# Fitting a minibinder to the helical face of a membrane protease

A surface made mostly of hydrophobic helices offers a binder few polar groups with which to fix its position. This site on a CPBP family intramembrane metalloprotease from Clostridia posed that problem, with nonpolar side chains across its middle and basic residues at its edges. All structures and binding outcomes described here were computed, not measured.

Target sequence: MKRQTKNWIVFTLALYTTMFILIPPKRGPKVAPFGFYLGFIHASILNYFTAKIYKLWKYPGDILLKGIPIFTCLSWVPIANIFAYFFPYRKNSIFKAGYILMFASATTAVQHIHGFIGMWESKKWRTMYTFPLAVFTHTIMTLFLPLFNLKNIRENH

Starting minibinder, 79 residues: SEEIENRITSAKFSIALANYNYAAGAESVKDNGGTEEELEEVISSFLSALSSISEEVKSIAADDDDDNADEIRLLFAFV

The predicted pose of the binder on its target:
């Protein structure tokens, strides 16, 4: 197994651990469908187009689903679950914008860390493109939140 | 309170700025053939920014009357 694949597995496990710390176990099943569709499926589609079709960047490694490391796509499940669980449903637009920007900027920063340690390679891509793309993808996640009926997930104690 | 919510929002924007400045700075050093010392300065600036934000988050947590506990827990995860 290549070192890059080991690094993706470690990263994914760290994210799942963080998710289990932050989200109470009783509420985990309620966000899990969002994690699957807006995390794993959304990431798989996006990476299929960006990395395989348009070849904007590359993922080195050896456990691949249609040319994309499966653990890269799996890492988005806990991210999407955390995003949906903590989303500020009842706050004003500025509060929500700050939330989206915080996640999008973290995605941007982590992508460069991945590049530094060889988990990701830029081909036709720059930081000035990553941040807007991350804003776009997290806005998509936000637009789909009502379909999963999560508005009151933190209010039922 | 509205003041606590405004401070939380400011912390989120500060985290976003810190994250972006790290990414842009690290990219610039790499693109220009920069030294390890130059990269260490980018990383040090990033960690200093996060440390400052972490102190503000602790202050927010001390002043909050449990109305924003979940938001504050998430902020600690980002810093």
């Amino acid at each position: 197994m290549k070192r890059q694949t080991k690094n993706w597995i470690v990263f994914t496990l760290a994210l799942y651990t963080t998710m289990f710390i932050l989200i109470p176990p009783k509420r985990g099943p309620k966000v899990a469908p969002f994690g699957f569709y807006l995390g794993f499926i959304h990431a798989s589609i996006l990476n299929y187009f960006t990395a395989k079709i348009y070849k904007l960047w590359k993922y080195p490694g050896d456990i691949l689903l249609k040319g994309i490391p499966i653990f890269t796509c799996l890492s988005w499940v806990p991210i999407a679950n955390i995003f949906a669980y903590f989303f500020p449903y009842r706050k004003n637009s500025i509060f929500k914008a700050g939330y989206i920007l915080m996640f999008a900027s973290a995605t941007t920063a982590v992508q460069h860390i991945h590049g530094f340690i060889g988990m990701w390679e830029s081909k036709k891509w720059r930081t000035m493109y990553t941040f807007p793309l991350a804003v776009f993808t997290h806005t998509i996640m936000t637009l789909f939140l009502p379909l999963f009926n999560l508005k009151n997930i933190r209010e039922n104690h | 309170s509205e003041e606590i919510e405004n401070r939380i929002t400011s912390a989120k924007f500060s985290i976003a700025l810190a994250n972006y400045n790290y990414a842009a700075g690290a990219e610039s050093v790499k693109d220009n053939g920069g030294t390890e010392e130059e990269l260490e300065e980018v990383i040090s600036s990033f960690l200093s920014a996060l440390s400052s934000i972490s102190e503000e988050v602790k202050s927010i947590a001390a002043d909050d009357d449990d109305d924003n506990a979940d938001e504050i827990r998430l902020l600690f995860a980002f810093v």

Each design was made from, and compared with, the best one so far, called the parent sequence.

## 1. L74E/F78V

On binder helix 3, Leu74 touched the target's Phe86, Tyr99, Met102 and Phe103, while Phe78 met target Met102, Phe103 and Ala106. Editing both caused a large predicted loss. No reliable complex emerged, plausibly because an added charge and a smaller side chain suited this oily patch poorly.

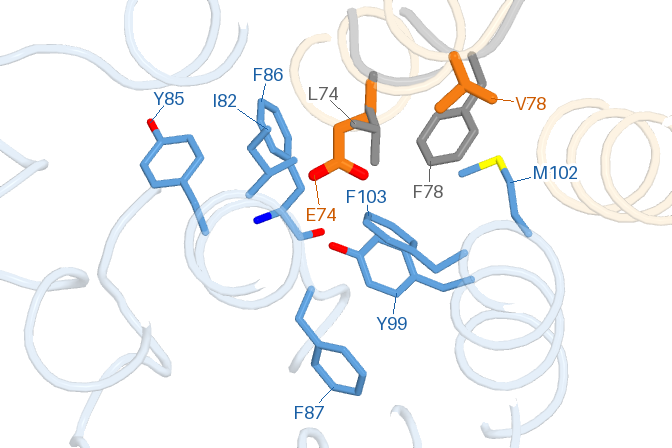
L74E/F78V overlaid on the parent pose, with old side chains gray, new ones orange and target residues, including Phe86 and Phe103, blue. Here and below, any dashes link polar atoms that lie close in one sampled model; the text counts only contacts that most of the models share.

## 2. D31A/F78Y

Binder Asp31, on helix 1, formed a salt bridge with target Arg126, and binder Phe78 lay against the patch around target Phe103. Predicted binding was far weaker, and the binder's placement became uncertain. Removing the charge pair or burying a hydroxyl could each have been responsible.

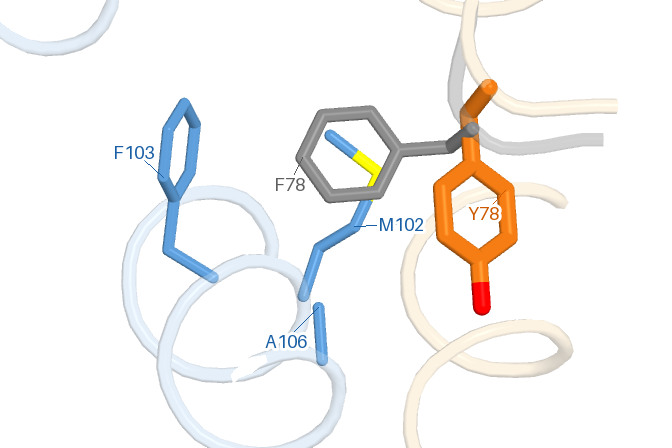
F78Y overlaid on the parent pose beside target Met102, Phe103 and Ala106.

## 3. E5D/L74E

Early in helix 1, binder Glu5 paired with target Lys91 and touched Phe95, while binder Leu74 sat among aromatic rings. The modelled interaction got much weaker, leaving no dependable pose. Burying glutamate was again a likely cost, although aspartate's shorter reach may also have mattered.

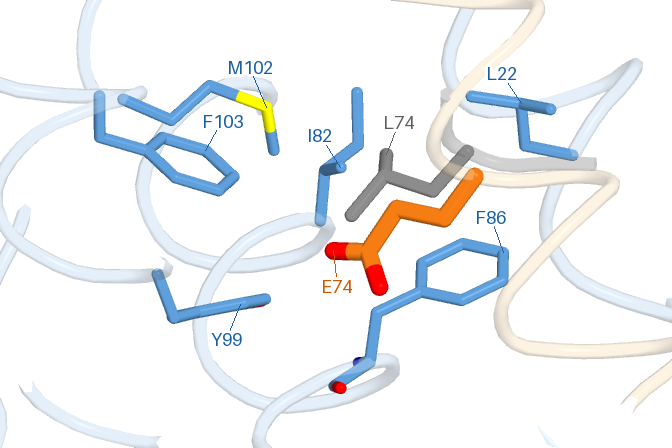
L74E overlaid on the parent pose near target Phe86, Tyr99 and Phe103.

## 4. E71A/F78K

On binder helix 3, Glu71 rested against target Phe95, and Phe78 covered target Met102, Phe103 and Ala106. A large predicted loss followed, without a trustworthy structure. Lysine probably fitted the nonpolar patch badly, but its effect could not be separated from trimming Glu71.

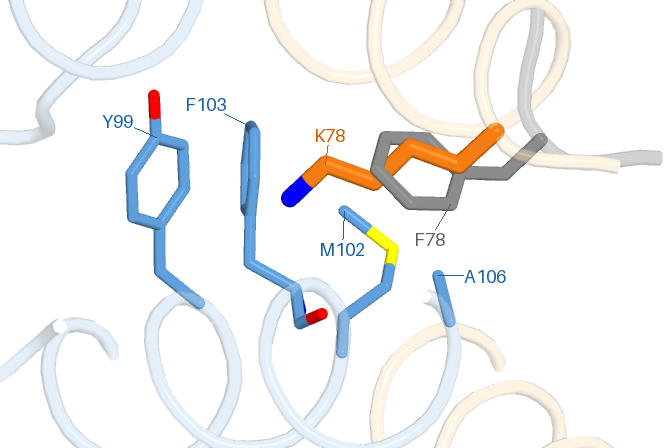
F78K overlaid on the parent pose near target Met102, Phe103 and Ala106.

## 5. K12R

Lys12 on binder helix 1 lay along target Gly98, Tyr99 and Met102. With arginine there, predicted binding was far weaker and no clear arrangement was found. The charge was unchanged, suggesting that the broad guanidinium group fitted poorly where a slender chain had lain.

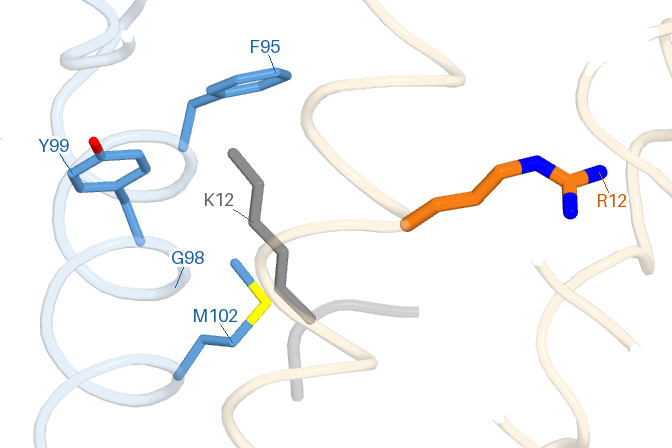
K12R overlaid on the parent pose beside target Phe95, Gly98, Tyr99 and Met102.

## 6. N19F

Midway along helix 1, binder Asn19 hydrogen-bonded to target Ser105 and touched Ala109. The edit brought a predicted gain, and this design became the parent sequence.

Phe19 gave up the hydrogen bond but covered target Ser105, Ala106 and Ala109, whose small side chains probably left room for a ring to bury more surface. Ser105 found another partner in the backbone of binder Ala16. Elsewhere, binder Ala23 reached target Ala109, while binder Glu27 lost a hydrogen bond to target Thr127 and binder Leu39 left target Phe116.

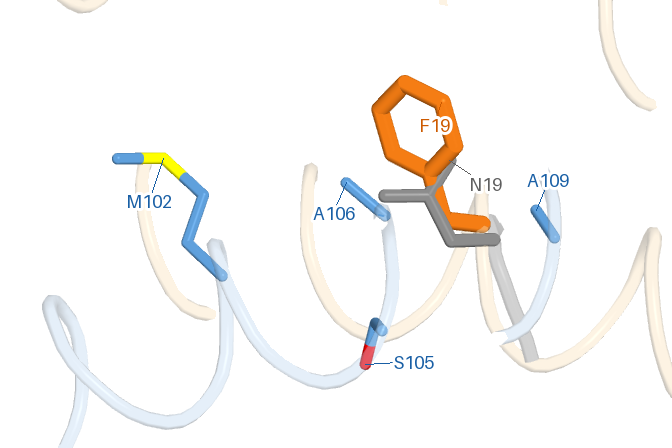
N19F beside target Met102, Ser105, Ala106 and Ala109.

## 7. I15F/D70P

Binder Ile15, on helix 1, touched target Met102. Binder Asp70, on helix 3, met target Phe86 and formed a salt bridge with Arg154. The modelled interaction became much weaker. Both new residues kept the same neighbors, but the salt bridge disappeared. Proline may also have disturbed the helix, or phenylalanine crowded Met102.

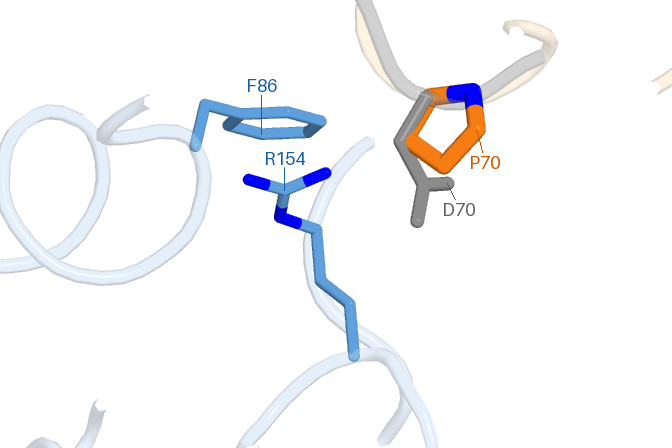
D70P beside target Phe86 and Arg154.

## 8. I8V/N68D

Ile8 on binder helix 1 leaned on target Phe95, and Asn68 in a binder loop only grazed target Lys91. The pair produced a large predicted loss. The binder could not be placed reliably, so no contacts explained why such modest edits cost so much.

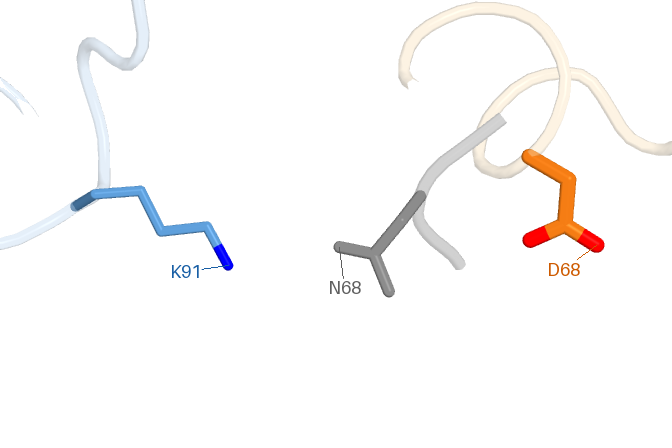
N68D beside target Lys91.

## 9. E71V

In the parent sequence, binder Glu71 touched target Phe95 and now also formed a salt bridge with Arg154. Valine made predicted binding far weaker, with no convincing pose. Loss of the charge pair was a likely cause, perhaps compounded by valine's low preference for helices.

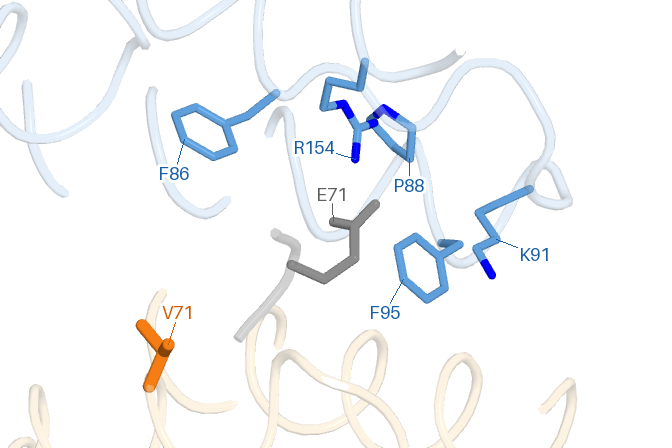
E71V overlaid on the parent pose near target Lys91, Phe95 and Arg154.

## 10. E27Y/E71M

Glu27 on binder helix 1 paired with target Arg126 and hydrogen-bonded to the backbone of Thr127 and Met128. Binder Glu71 engaged target Phe95 and Arg154. Replacing both acids gave a large predicted loss. The binder adopted a different pose, with Tyr27 against target Phe116 and Met71 lacking a steady partner, suggesting that one or both carboxylates had helped position it.

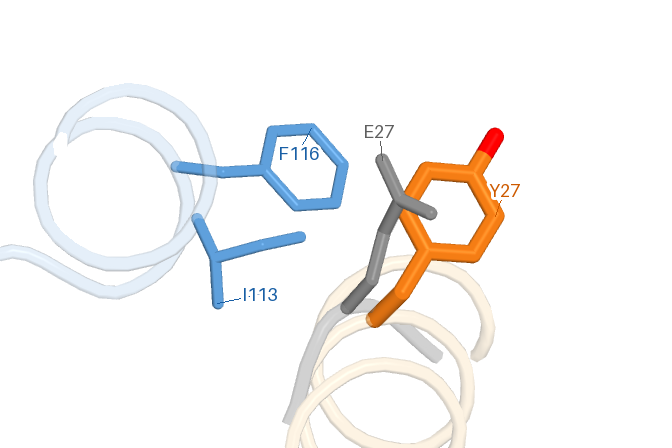
E27Y near target Ile113 and Phe116, with the parent binder overlaid on the new pose.

## 11. A24F/A26F

On binder helix 1, Ala24 touched target Met128 and Ala26 touched target His112. The modelled interaction got far weaker. The rings kept those partners and added target Phe131 and Phe116, respectively. However, binder Tyr20 lost target Met128, and binder Lys12 lost a hydrogen bond to the backbone of target Phe95. The extra bulk may have kept the helix from seating well.

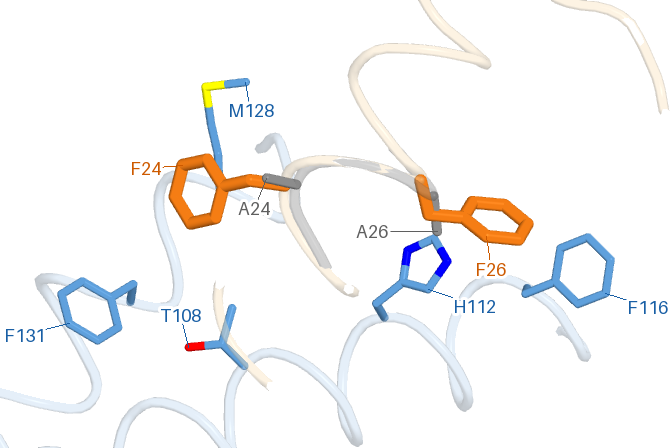
A24F/A26F among target His112, Phe116, Met128 and Phe131.

## 12. S10K/K12M

Ser10 on binder helix 1 had no steady target contact. Binder Lys12 lay across target Phe95, Gly98, Tyr99 and Met102, hydrogen-bonding to the Phe95 backbone. Predicted binding was stronger, and both edits joined N19F in the parent sequence.

Met12 kept those neighbors without the hydrogen bond, while Lys10 stayed clear of the target. Binder Thr9, Phe13 and Leu39 gained target Phe95, Ala97 and Phe116, respectively, and binder Glu71 left Phe95. Methionine plausibly supplied lysine's slim shape without the cost of burying a charge, though neither edit was tested alone.

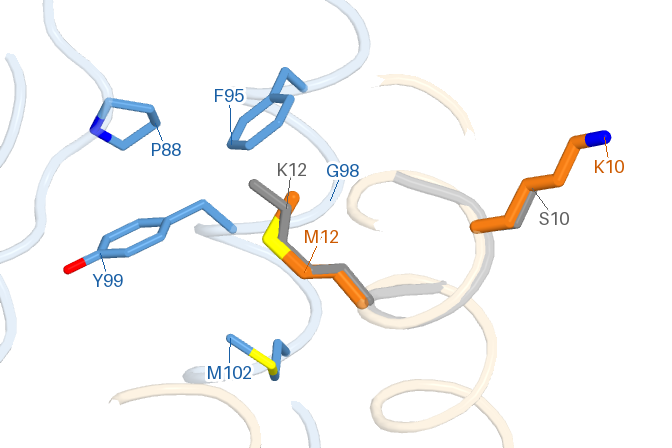
S10K/K12M with target Phe95, Gly98, Tyr99 and Met102.

## 13. L74M

Binder Leu74 now contacted target Phe86, Tyr99 and Phe103. Methionine left predicted binding about the same, so the parent sequence stayed. Met74 lost Tyr99, while binder Glu71 regained target Phe95. Another nonpolar chain of similar size apparently served about as well.

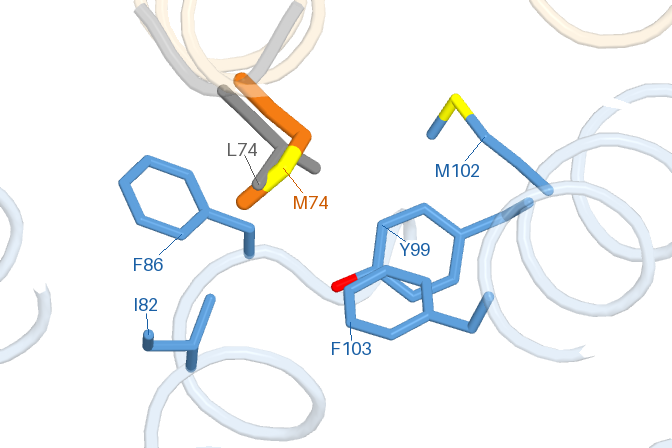
L74M among target Phe86, Tyr99 and Phe103.

## 14. I15M

Binder Ile15 rested on target Met102. The modelled interaction hardly changed, and the edit was not carried forward. Met15 kept the same contact, suggesting that isoleucine's branched shape was not essential.

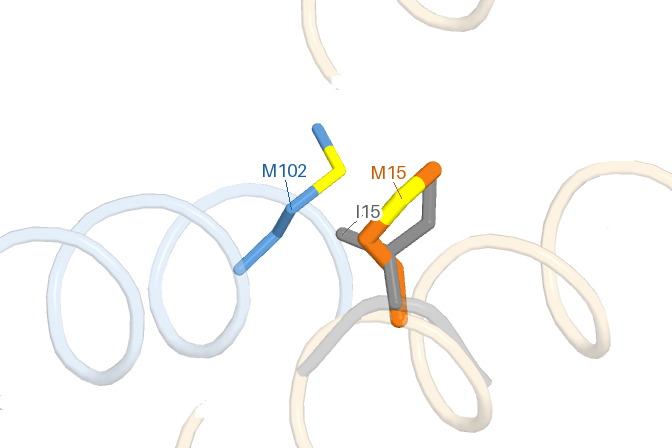
I15M beside target Met102.

## 15. D70S

Binder Asp70 still touched target Phe86 and Arg154, though now without a salt bridge. Serine caused a large predicted loss and left the pose unresolved. An acid near Arg154 may have helped even without direct pairing, but the contacts did not establish this.

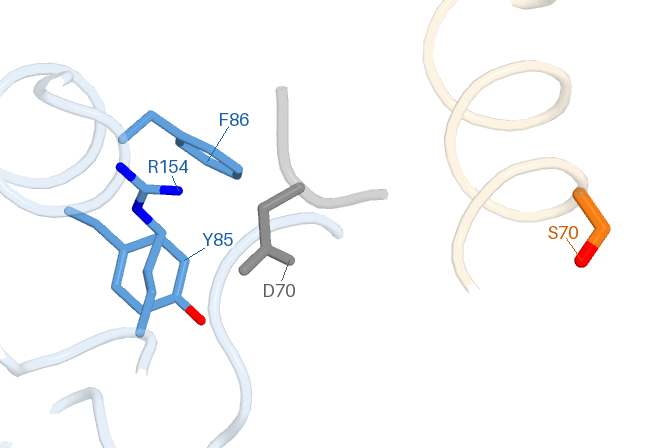
D70S overlaid on the parent pose near target Tyr85, Phe86 and Arg154.

## 16. E5D/F78Y

Binder Glu5 paired with target Lys91, and binder Phe78 still covered target Met102, Phe103 and Ala106. Predicted binding was much weaker, with no reliable placement. Both edits had appeared in earlier losses, never alone, so a shortened acid and a buried hydroxyl both remained possible causes.

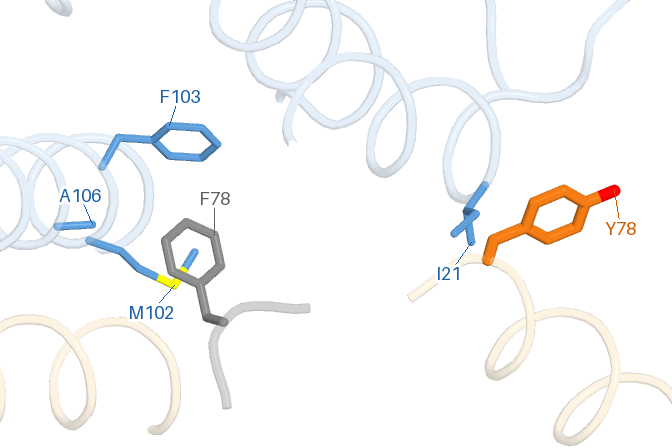
F78Y overlaid on the parent pose near target Ile21, Met102, Phe103 and Ala106.

## 17. L74V

Binder Leu74 spanned target Phe86, Tyr99 and Phe103. Valine gave no clear predicted gain or loss, and the parent sequence was retained. Val74 reached only Phe86, while binder Glu71 picked up target Lys91 and Phe95. Nonpolar character seemed to matter more at position 74 than exact size.

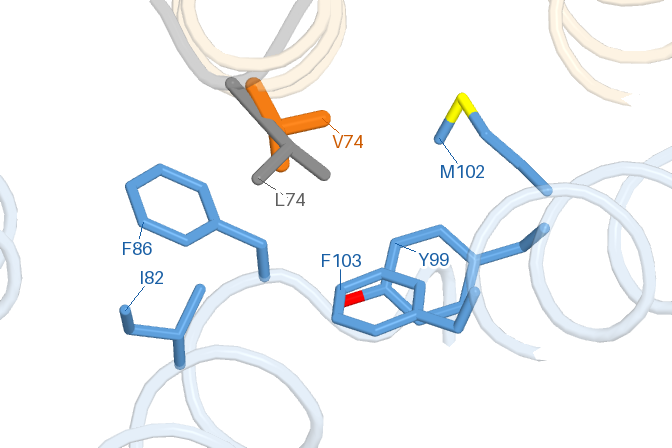
L74V among target Phe86, Tyr99 and Phe103.

## What the target wants from a binder

The best was design 12, carrying S10K/K12M/N19F, with far stronger predicted binding than the start.

Final sequence: SEEIENRITKAMFSIALAFYNYAAGAESVKDNGGTEEELEEVISSFLSALSSISEEVKSIAADDDDDNADEIRLLFAFV

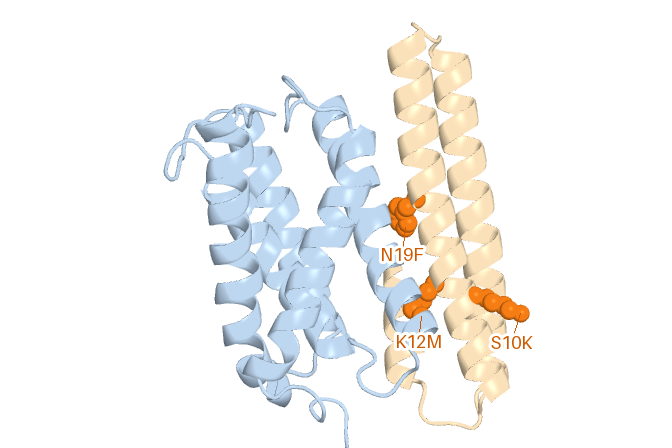
The final complex, with the target pale blue, the binder pale orange and the S10K/K12M/N19F side chains as orange spheres.

The predictions favored a nonpolar center built from binder helices 1 and 3. Phe19 covered the small residues around target Ala106, and slender Met12, introduced together with Lys10, lay over target Gly98. Binder position 15 accepted isoleucine or methionine, and position 74 accepted leucine, methionine or valine. Keeping binder Phe78 looked prudent, although it was only ever replaced alongside another edit.

At the rim, the predictions favored retaining the binder's acids: Glu5 by target Lys91, Glu27 and Asp31 by target Arg126, and Asp70 and Glu71 by target Arg154. Only the last two were tested singly. The models disfavored arginine at binder position 12 and, on the less certain evidence of paired edits, charge at 74, polar or smaller residues at 78, and bulky rings at 24 and 26 together.